User: A tryptophan stands out on the helical face of my target, an ECF-subfamily RNA polymerase sigma-70 factor from Bacteroidales. How does my 89-residue minibinder meet that face?

Target: MKAETFTSIVSQLRPRLLNLALQFNADFDIAEDAVQEALMRLWTAWEKLSEAKDAERLAIRLTKHACIDAYRKHQQTVELKDHTATINDDAIQEAELQNALEQVVATLPPAERRLWTMFSEAQMDSAQIAAATGIAIRSVSTMLSCARHHIVESLKKGGIL

Starting binder: SKKRKAFMEGFKEMNAIIKKYFEGKGRKRFPFNLRLDQAVAEAVEVSKKSEEKREKGIEKIKEIIKEYIEDEEDAEKILEAAKIMVDAS

Computed backbone of the complex, before any changes:
């Protein structure tokens, strides 16, 4: 894809990628850094992408990956040390992380799984989800926060984090 | 290609300066990034049409940077990185 399309897609995606990153880590500095790392990686793959939809899907995946890396870095206390060593193989790490994320998302309660899928895959914000589902926006925000906590805790238990 | 490498270097430099400037101020960094991304994308689109349109796009980027970045040296570095991205597109 062309560089001009990248700048257009970045301008459209950054708000949604930041909303996703804040679900993993509420610190805006950490979340912005994770989004920036994801966008840098998106550019390195840009030539191989043929459609904007594929770029959006990759950007979401890269942001989730960068958020988990950032979570580990900021949890570099004694209690998280062993998980860091297991996950640093780049090629194996990416495949294992994606599979683990899909597996953990499948274990969410049905309502949370629906909202998480709308948020992460359909690129909807909480207001758009509330409008589409009829669920109050505060309840959407709470359910996405619960889904995030479930995902993070399940990844910790599984040794990914 | 040389253009793709230049684009990446400009993008990396621009974001490094913004990160340092907004350290501890992440809530202010987001609105700036949103407006800057849009202005850069517009400048990239119009710059292919004429040098006059390129200059107008760059001036819009400069106005947004000046609104958020008080340090003149940092503002100029961000602007120069953005120009590299526009020209490498």
């Amino acid at each position: 894809m062309k560089a001009e399309t990248f700048t257009s897609i970045v301008s459209q995606l950054r708000p949604r990628l930041l909303n996703l990153a804040l679900q993993f880590n509420a610190d805006f500095d950490i979340a912005e850094d994770a989004v920036q790392e994801a966008l840098m990686r998106l550019w390195t793959a840009w030539e191989k992408l043929s459609e904007a939809k594929d770029a959006e899907r990759l950007a979401i995946r890269l942001t989730k990956h960068a958020c988990i890396d950032a979570y580990r870095k900021h949890q570099q206390t004694v209690e998280l040390k062993d998980h860091t060593a297991t996950i640093n193989d780049d090629a194996i790490q990416e495949a294992e992380l994606q599979n683990a994320l899909e597996q953990v998302v499948a274990t969410l309660p049905p309502a949370e799984r629906r909202l998480w899928t709308m948020f992460s895959e359909a690129q909807m914000d909480s207001a758009q989800i509330a409008a589409a589902t009829g669920i109050a926006i505060r309840s959407v925000s709470t359910m996405l926060s619960c889904a995030r906590h479930h995902i993070v805790e399940s990844l910790k238990k599984g040794g990914i984090l | 290609s040389k253009k793709r490498k230049a684009f990446m270097e400009g993008f990396k430099e621009m974001n490094a300066i913004i990160k340092k400037y907004f350290e501890g101020k992440g809530r202010k960094r987001f609105p700036f990034n949103l407006r800057l991304d849009q202005a850069v994308a517009e400048a990239v689109e119009v710059s292919k049409k004429s040098e006059e349109k390129r200059e107008k796009g760059i001036e819009k980027i400069k106005e947004i940077i000046k609104e958020y970045i008080e340090d003149e040296e940092d503002a100029e570095k961000i602007l120069e990185a953005a120009k590299i991205m526009v020209d490498a597109s």

Expert: All structures and binding outcomes here are computed, not measured. The binder's first helix lays Phe7, Met8 and Phe11 across a patch that includes the target's Trp43, Phe6 and Met40. Its second helix runs past the target's Pro15, Arg14, Thr7 and Glu4. Each candidate is compared with its parent, the best design so far.

User: Would editing binder serine 89 to asparagine tighten or loosen the grip?

Expert: Loosen it, by prediction. Both side chains, at the binder's very end, only graze the target's Ala3 and Glu4, so the contacts don't explain the loss. Ser89 stays.

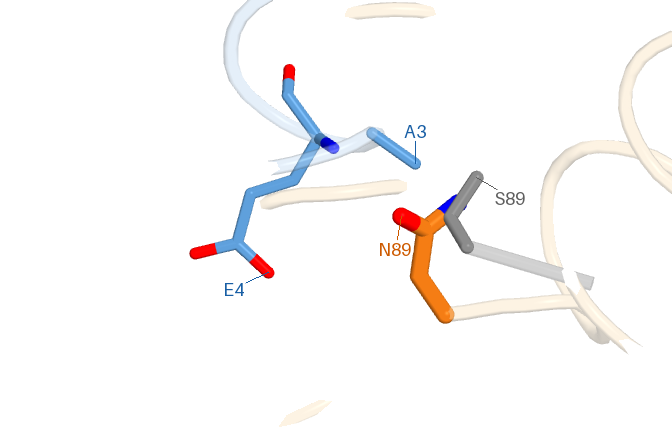
Serine 89 to asparagine near target Ala3 and Glu4, with the old side chain gray, the new one orange and target residues blue. The close-ups each come from a single predicted structure, whose polar contacts are dashed; the text goes by what most predictions agree on, which may be fewer bonds.

User: Does alanine 41 to glycine cost any binding?

Expert: Yes, predicted binding falls. In the second helix, Ala41 rests against the target's Thr7, which glycine hardly reaches. Losing that methyl group probably weakens both the packing and the helix, though polar contacts also shift elsewhere. The parent stands.

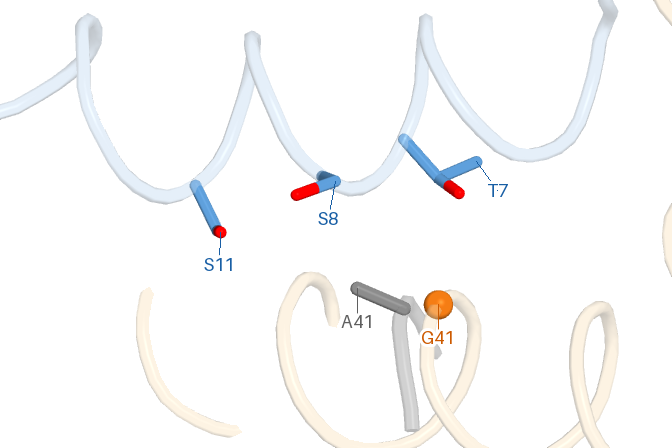
Alanine 41 to glycine, with target Thr7, Ser8 and Ser11.

User: Does lysine 48 to glycine help or hurt?

Expert: It helps in the model, and this candidate becomes the parent. Lys48, in the second helix, forms a salt bridge with the target's Glu4, while glycine makes no lasting contact. Elsewhere, binder Arg4 gains a hydrogen bond to the backbone of target Thr44, and binder Glu45 settles against Glu4 despite their like charges. These mixed changes don't clearly explain the gain.

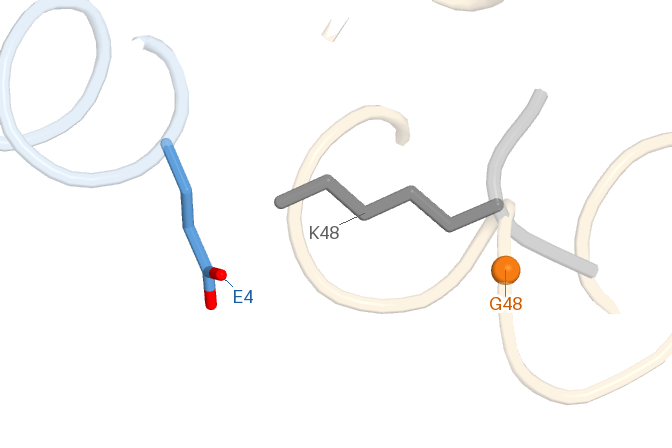
Lysine 48 to glycine beside target Glu4.

User: Is a candidate with lysine 19 to arginine, arginine 29 to isoleucine, aspartate 37 to asparagine and glutamate 45 to tyrosine predicted to bind more strongly?

Expert: No, it is predicted to bind far more weakly, and is dropped. In the parent, Lys19 and Arg29 pair with the target's Asp33, and Asp37 with its Arg14. The candidate cannot be placed reliably on the target. Removing the charges at 29 and 37 is a plausible cause, but no edit is isolated.

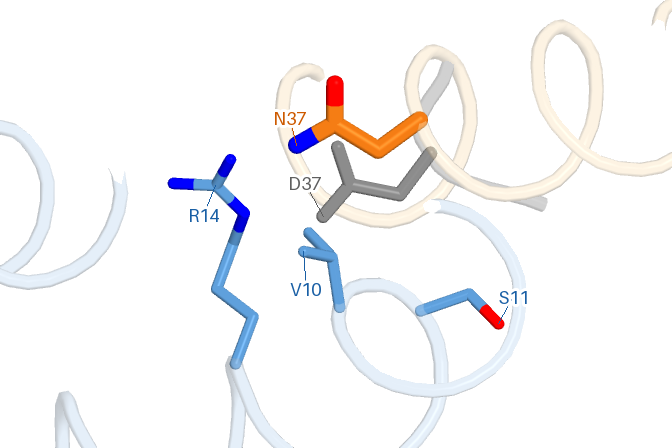
Aspartate 37 to asparagine, overlaid on the parent's pose, with target Val10, Ser11 and Arg14.

User: Do phenylalanine 7 to isoleucine, phenylalanine 11 to leucine, phenylalanine 30 to leucine and glutamate 45 to arginine compromise binding?

Expert: Yes, predicted binding suffers badly, so the parent stays. Phe7 nestles among the target's Ala3, Phe6, Thr7 and Trp43, whereas isoleucine holds none of them. Leu11 shifts from target Phe6 and Leu39 toward Trp43, Leu30 loses contacts including target Pro15, and Arg45 still touches target Glu4. The smaller side chains may leave gaps where the rings sit.

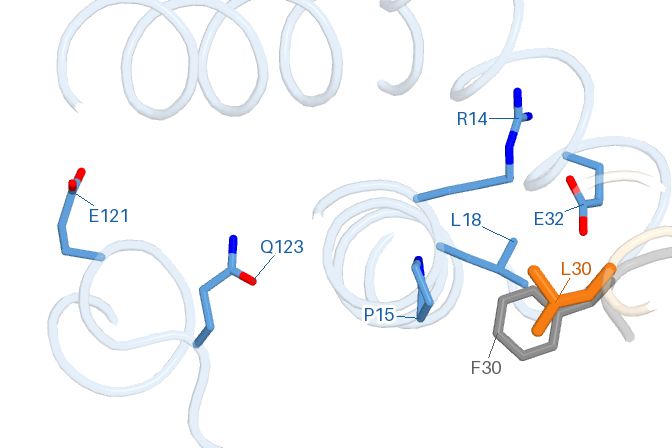
Phenylalanine 30 to leucine, with target residues including Arg14, Pro15, Leu18 and Glu32.

User: Would lysine 25 to arginine tighten or loosen the grip?

Expert: Loosen it, the model suggests, so Lys25 remains. Neither residue holds the target steadily from this loop. Binder Arg4 loses its hydrogen bond to target Thr44, but nothing local explains the result.

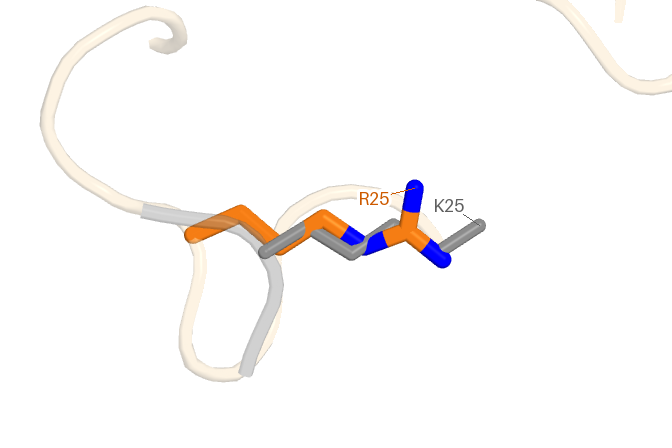
Lysine 25 to arginine, with the parent overlaid on the new pose and no target residue near enough to draw.

User: Do phenylalanine 11 to methionine, phenylalanine 30 to tyrosine, glutamine 38 to lysine and serine 89 to alanine cost us anything?

Expert: No, predicted binding improves, and all four carry forward. Met11 keeps the target's Phe6 and Met40 and trades its Leu39 for Trp43. Tyr30 keeps a ring against target Arg14, Pro15 and Leu18. Positions 38 and 89 still only brush the target, while binder Arg4 and Asn33 gain hydrogen bonds to target Trp43 and Glu32, respectively. Flexible methionine may fit the hydrophobic patch well, but the credit belongs to the set.

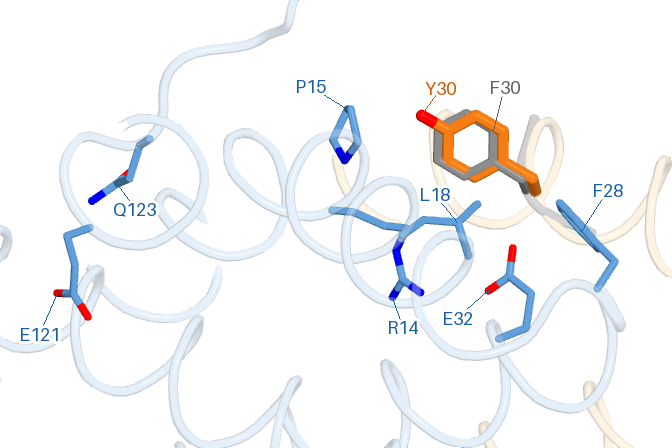
Phenylalanine 30 to tyrosine, with target residues including Arg14, Pro15, Leu18 and Phe28.

User: Do proline 31 to leucine and glutamate 45 to lysine help or hurt?

Expert: They help, by prediction, and both join the parent. Lys45 lies against the target's Glu4 as glutamate does, but without the like-charge repulsion. Position 31 has no lasting target contact either way, though replacing proline may steady the second helix. Either edit could be responsible.

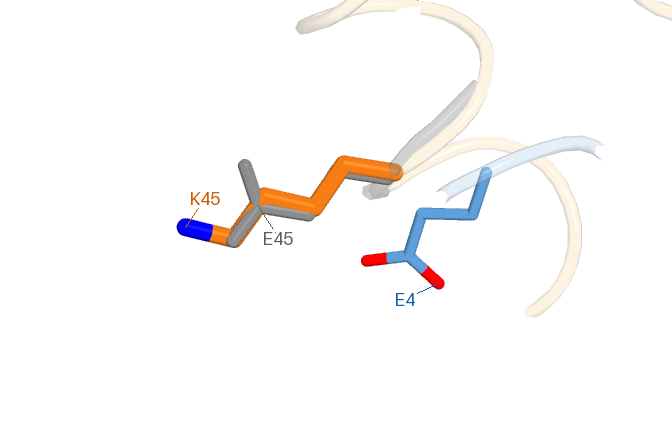
Glutamate 45 to lysine beside target Glu4.

User: Is binding expected to strengthen with asparagine 15 to leucine, lysine 19 to glutamine, arginine 29 to serine and aspartate 37 to glutamine?

Expert: No, it is expected to be far weaker, and the parent stands. Asn15 hydrogen-bonds to the target's Gln36, and the other three form salt bridges with its Asp33 or Arg14. No trustworthy arrangement emerges for the candidate, perhaps because the neutral replacements dismantle that polar network.

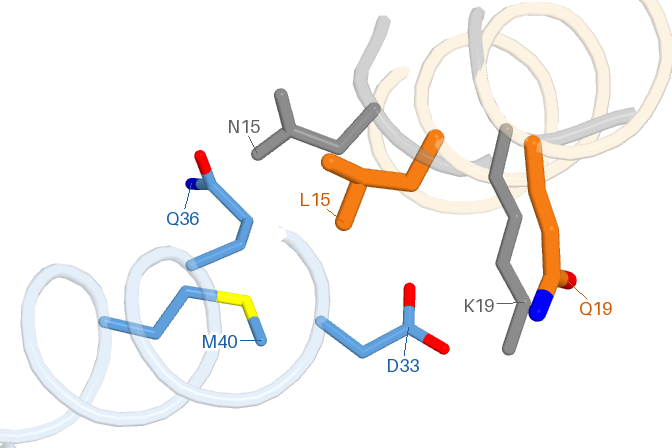
Asparagine 15 to leucine and lysine 19 to glutamine, overlaid on the parent's pose, with target Asp33, Gln36 and Met40.

User: Does phenylalanine 7 to aspartate compromise binding relative to the parent?

Expert: Yes, severely in the prediction. The ring lies against the target's Phe6, Thr7 and Trp43, while aspartate only skims Trp43. Binder Met11 also loses target Phe6. A short, charged side chain probably cannot cover this hydrophobic surface and is costly to bury. Phe7 stays.

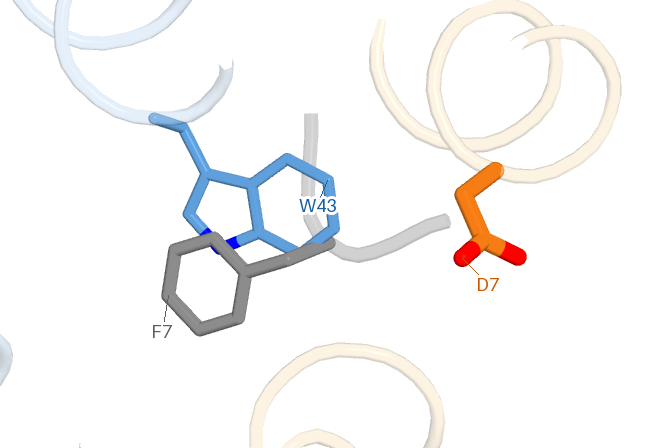
Phenylalanine 7 to aspartate near target Trp43, with the parent overlaid on the new pose.

User: Would lysine 19 to tyrosine, lysine 25 to isoleucine, glycine 26 to valine and aspartate 37 to arginine tighten or loosen the grip?

Expert: Loosen it greatly, by prediction, so none is kept. The parent's Gly26 backbone hydrogen-bonds to target Asp29, which Lys25 grazes. The candidate's placement is too uncertain to read contacts from, but tyrosine cannot replace the salt bridge to target Asp33, and Arg37 might repel target Arg14.

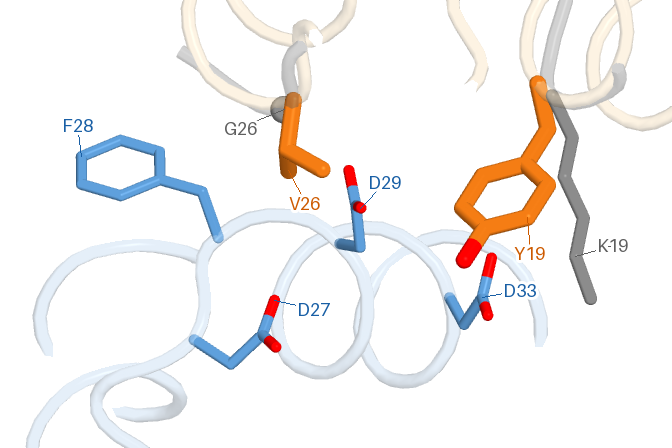
Glycine 26 to valine and lysine 19 to tyrosine, overlaid on the parent's pose, with target Asp27, Phe28, Asp29 and Asp33.

User: Do leucine 34 to arginine and arginine 35 to phenylalanine cost any binding?

Expert: No, predicted binding roughly holds. In the second helix, Arg34 keeps leucine's contact with target Pro15, perhaps through its hydrocarbon stem, but loses target Arg14. Neither residue at 35 engages the target. With no clear gain, the parent stays.

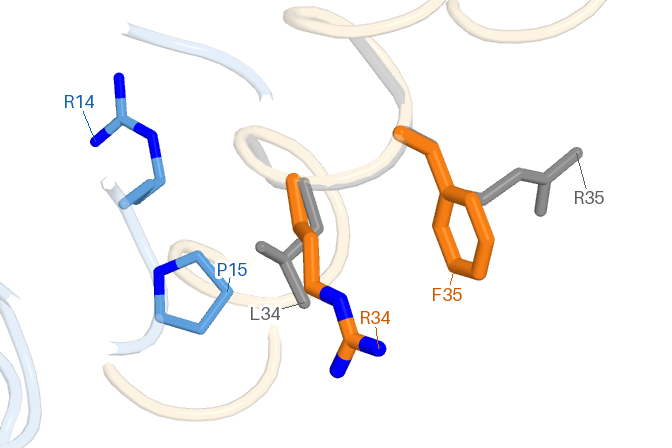
Leucine 34 to arginine and arginine 35 to phenylalanine, with target Arg14 and Pro15.

User: Does aspartate 37 to glutamine alone help or hurt?

Expert: It hurts in the model, so Asp37 remains. Glutamine touches the target's Arg14 but cannot form aspartate's salt bridge, and binder Tyr30 and Leu34 lose their packing against that arginine. The charge pair may hold Arg14 in place for its neighbors. The loss is smaller than when positions 15, 19 and 29 change too, suggesting that at least one of those also matters.

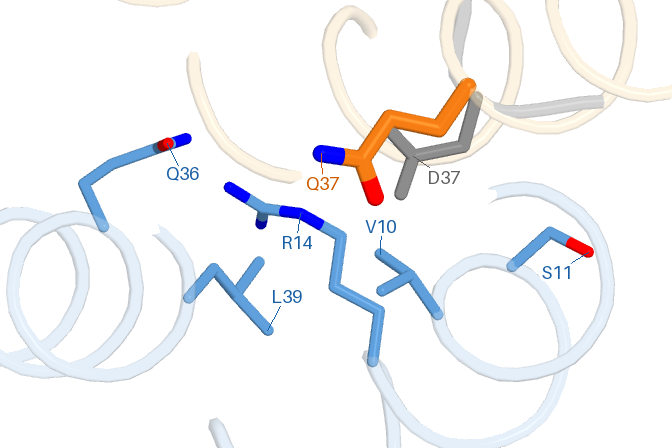
Aspartate 37 to glutamine, with target Val10, Ser11, Arg14, Gln36 and Leu39.

User: Is a candidate with lysine 28 to alanine and glutamate 42 to aspartate predicted to bind more strongly?

Expert: No, its predicted binding is comparable, and the parent is kept. Neither second-helix position makes a lasting target contact before or after, which probably explains the tolerance.

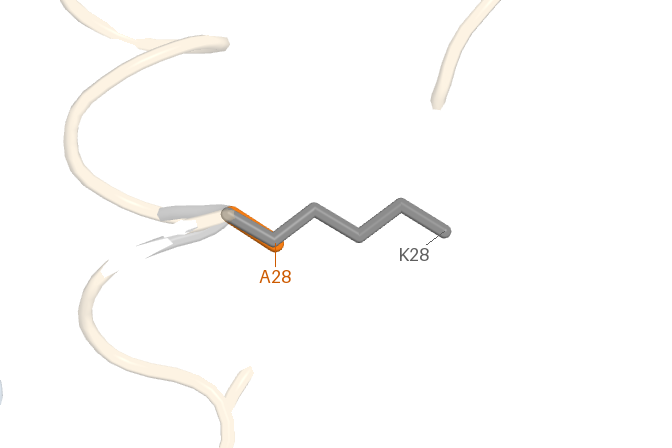
Lysine 28 to alanine, with no target residue near enough to draw.

User: Do methionine 8 to glutamine, lysine 25 to glutamine, arginine 29 to histidine and aspartate 37 to phenylalanine compromise binding?

Expert: Yes, computed binding drops sharply, and the edits are discarded. The parent's Met8 covers target Met40 and Trp43, its Lys25 brushes target Asp29, and its Arg29 and Asp37 form salt bridges. The model finds no dependable fit for the candidate, possibly because hydrophobic packing and charge pairing suffer together.

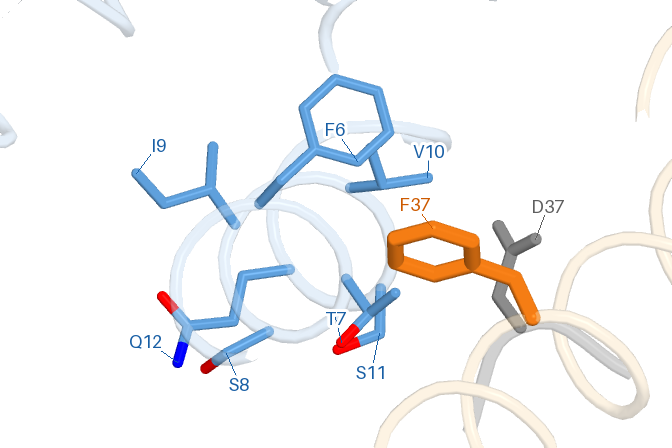
Aspartate 37 to phenylalanine, overlaid on the parent's pose, with target residues Phe6 through Gln12.

User: Which design comes out best?

Expert: The one carrying Met11, Tyr30, Leu31, Lys38, Lys45, Gly48 and Ala89. It is predicted to bind far better than the start, with a confidently modelled interface.

Final binder: SKKRKAFMEGMKEMNAIIKKYFEGKGRKRYLFNLRLDKAVAEAVKVSGKSEEKREKGIEKIKEIIKEYIEDEEDAEKILEAAKIMVDAA

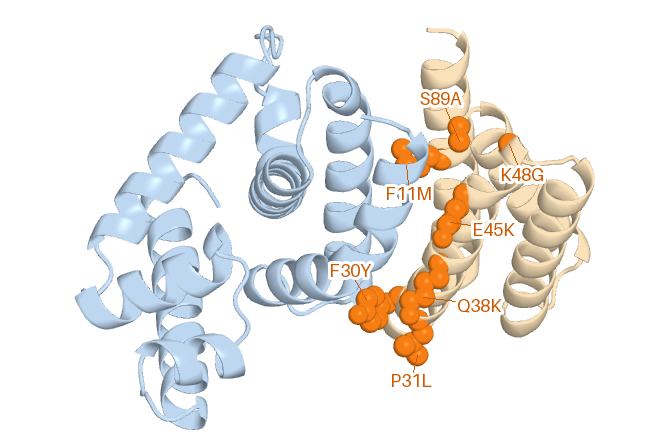
The final complex, with the target pale blue, the binder pale orange and side chains that differ from the start as orange spheres.

User: What does this target want from a binder?

Expert: The predictions favor hydrophobic cover around the target's Trp43, from binder Phe7 with methionines at 8 and 11. They also favor an aromatic ring at 30 against target Pro15 and Leu18, and alanine over glycine at 41 against target Thr7.

The favored charges complement the target's: aspartate at 37 for its Arg14, positive side chains at 19 and 29 for its Asp33, and possibly lysine at 45 for its Glu4. Single edits support the choices at 7, 37 and 41, while the others rest on grouped edits and contacts.

The changes to avoid, by these predictions, are putting a small charged residue at 7, replacing the interface rings together with smaller side chains, and stripping the salt bridges to the target's Arg14 and Asp33.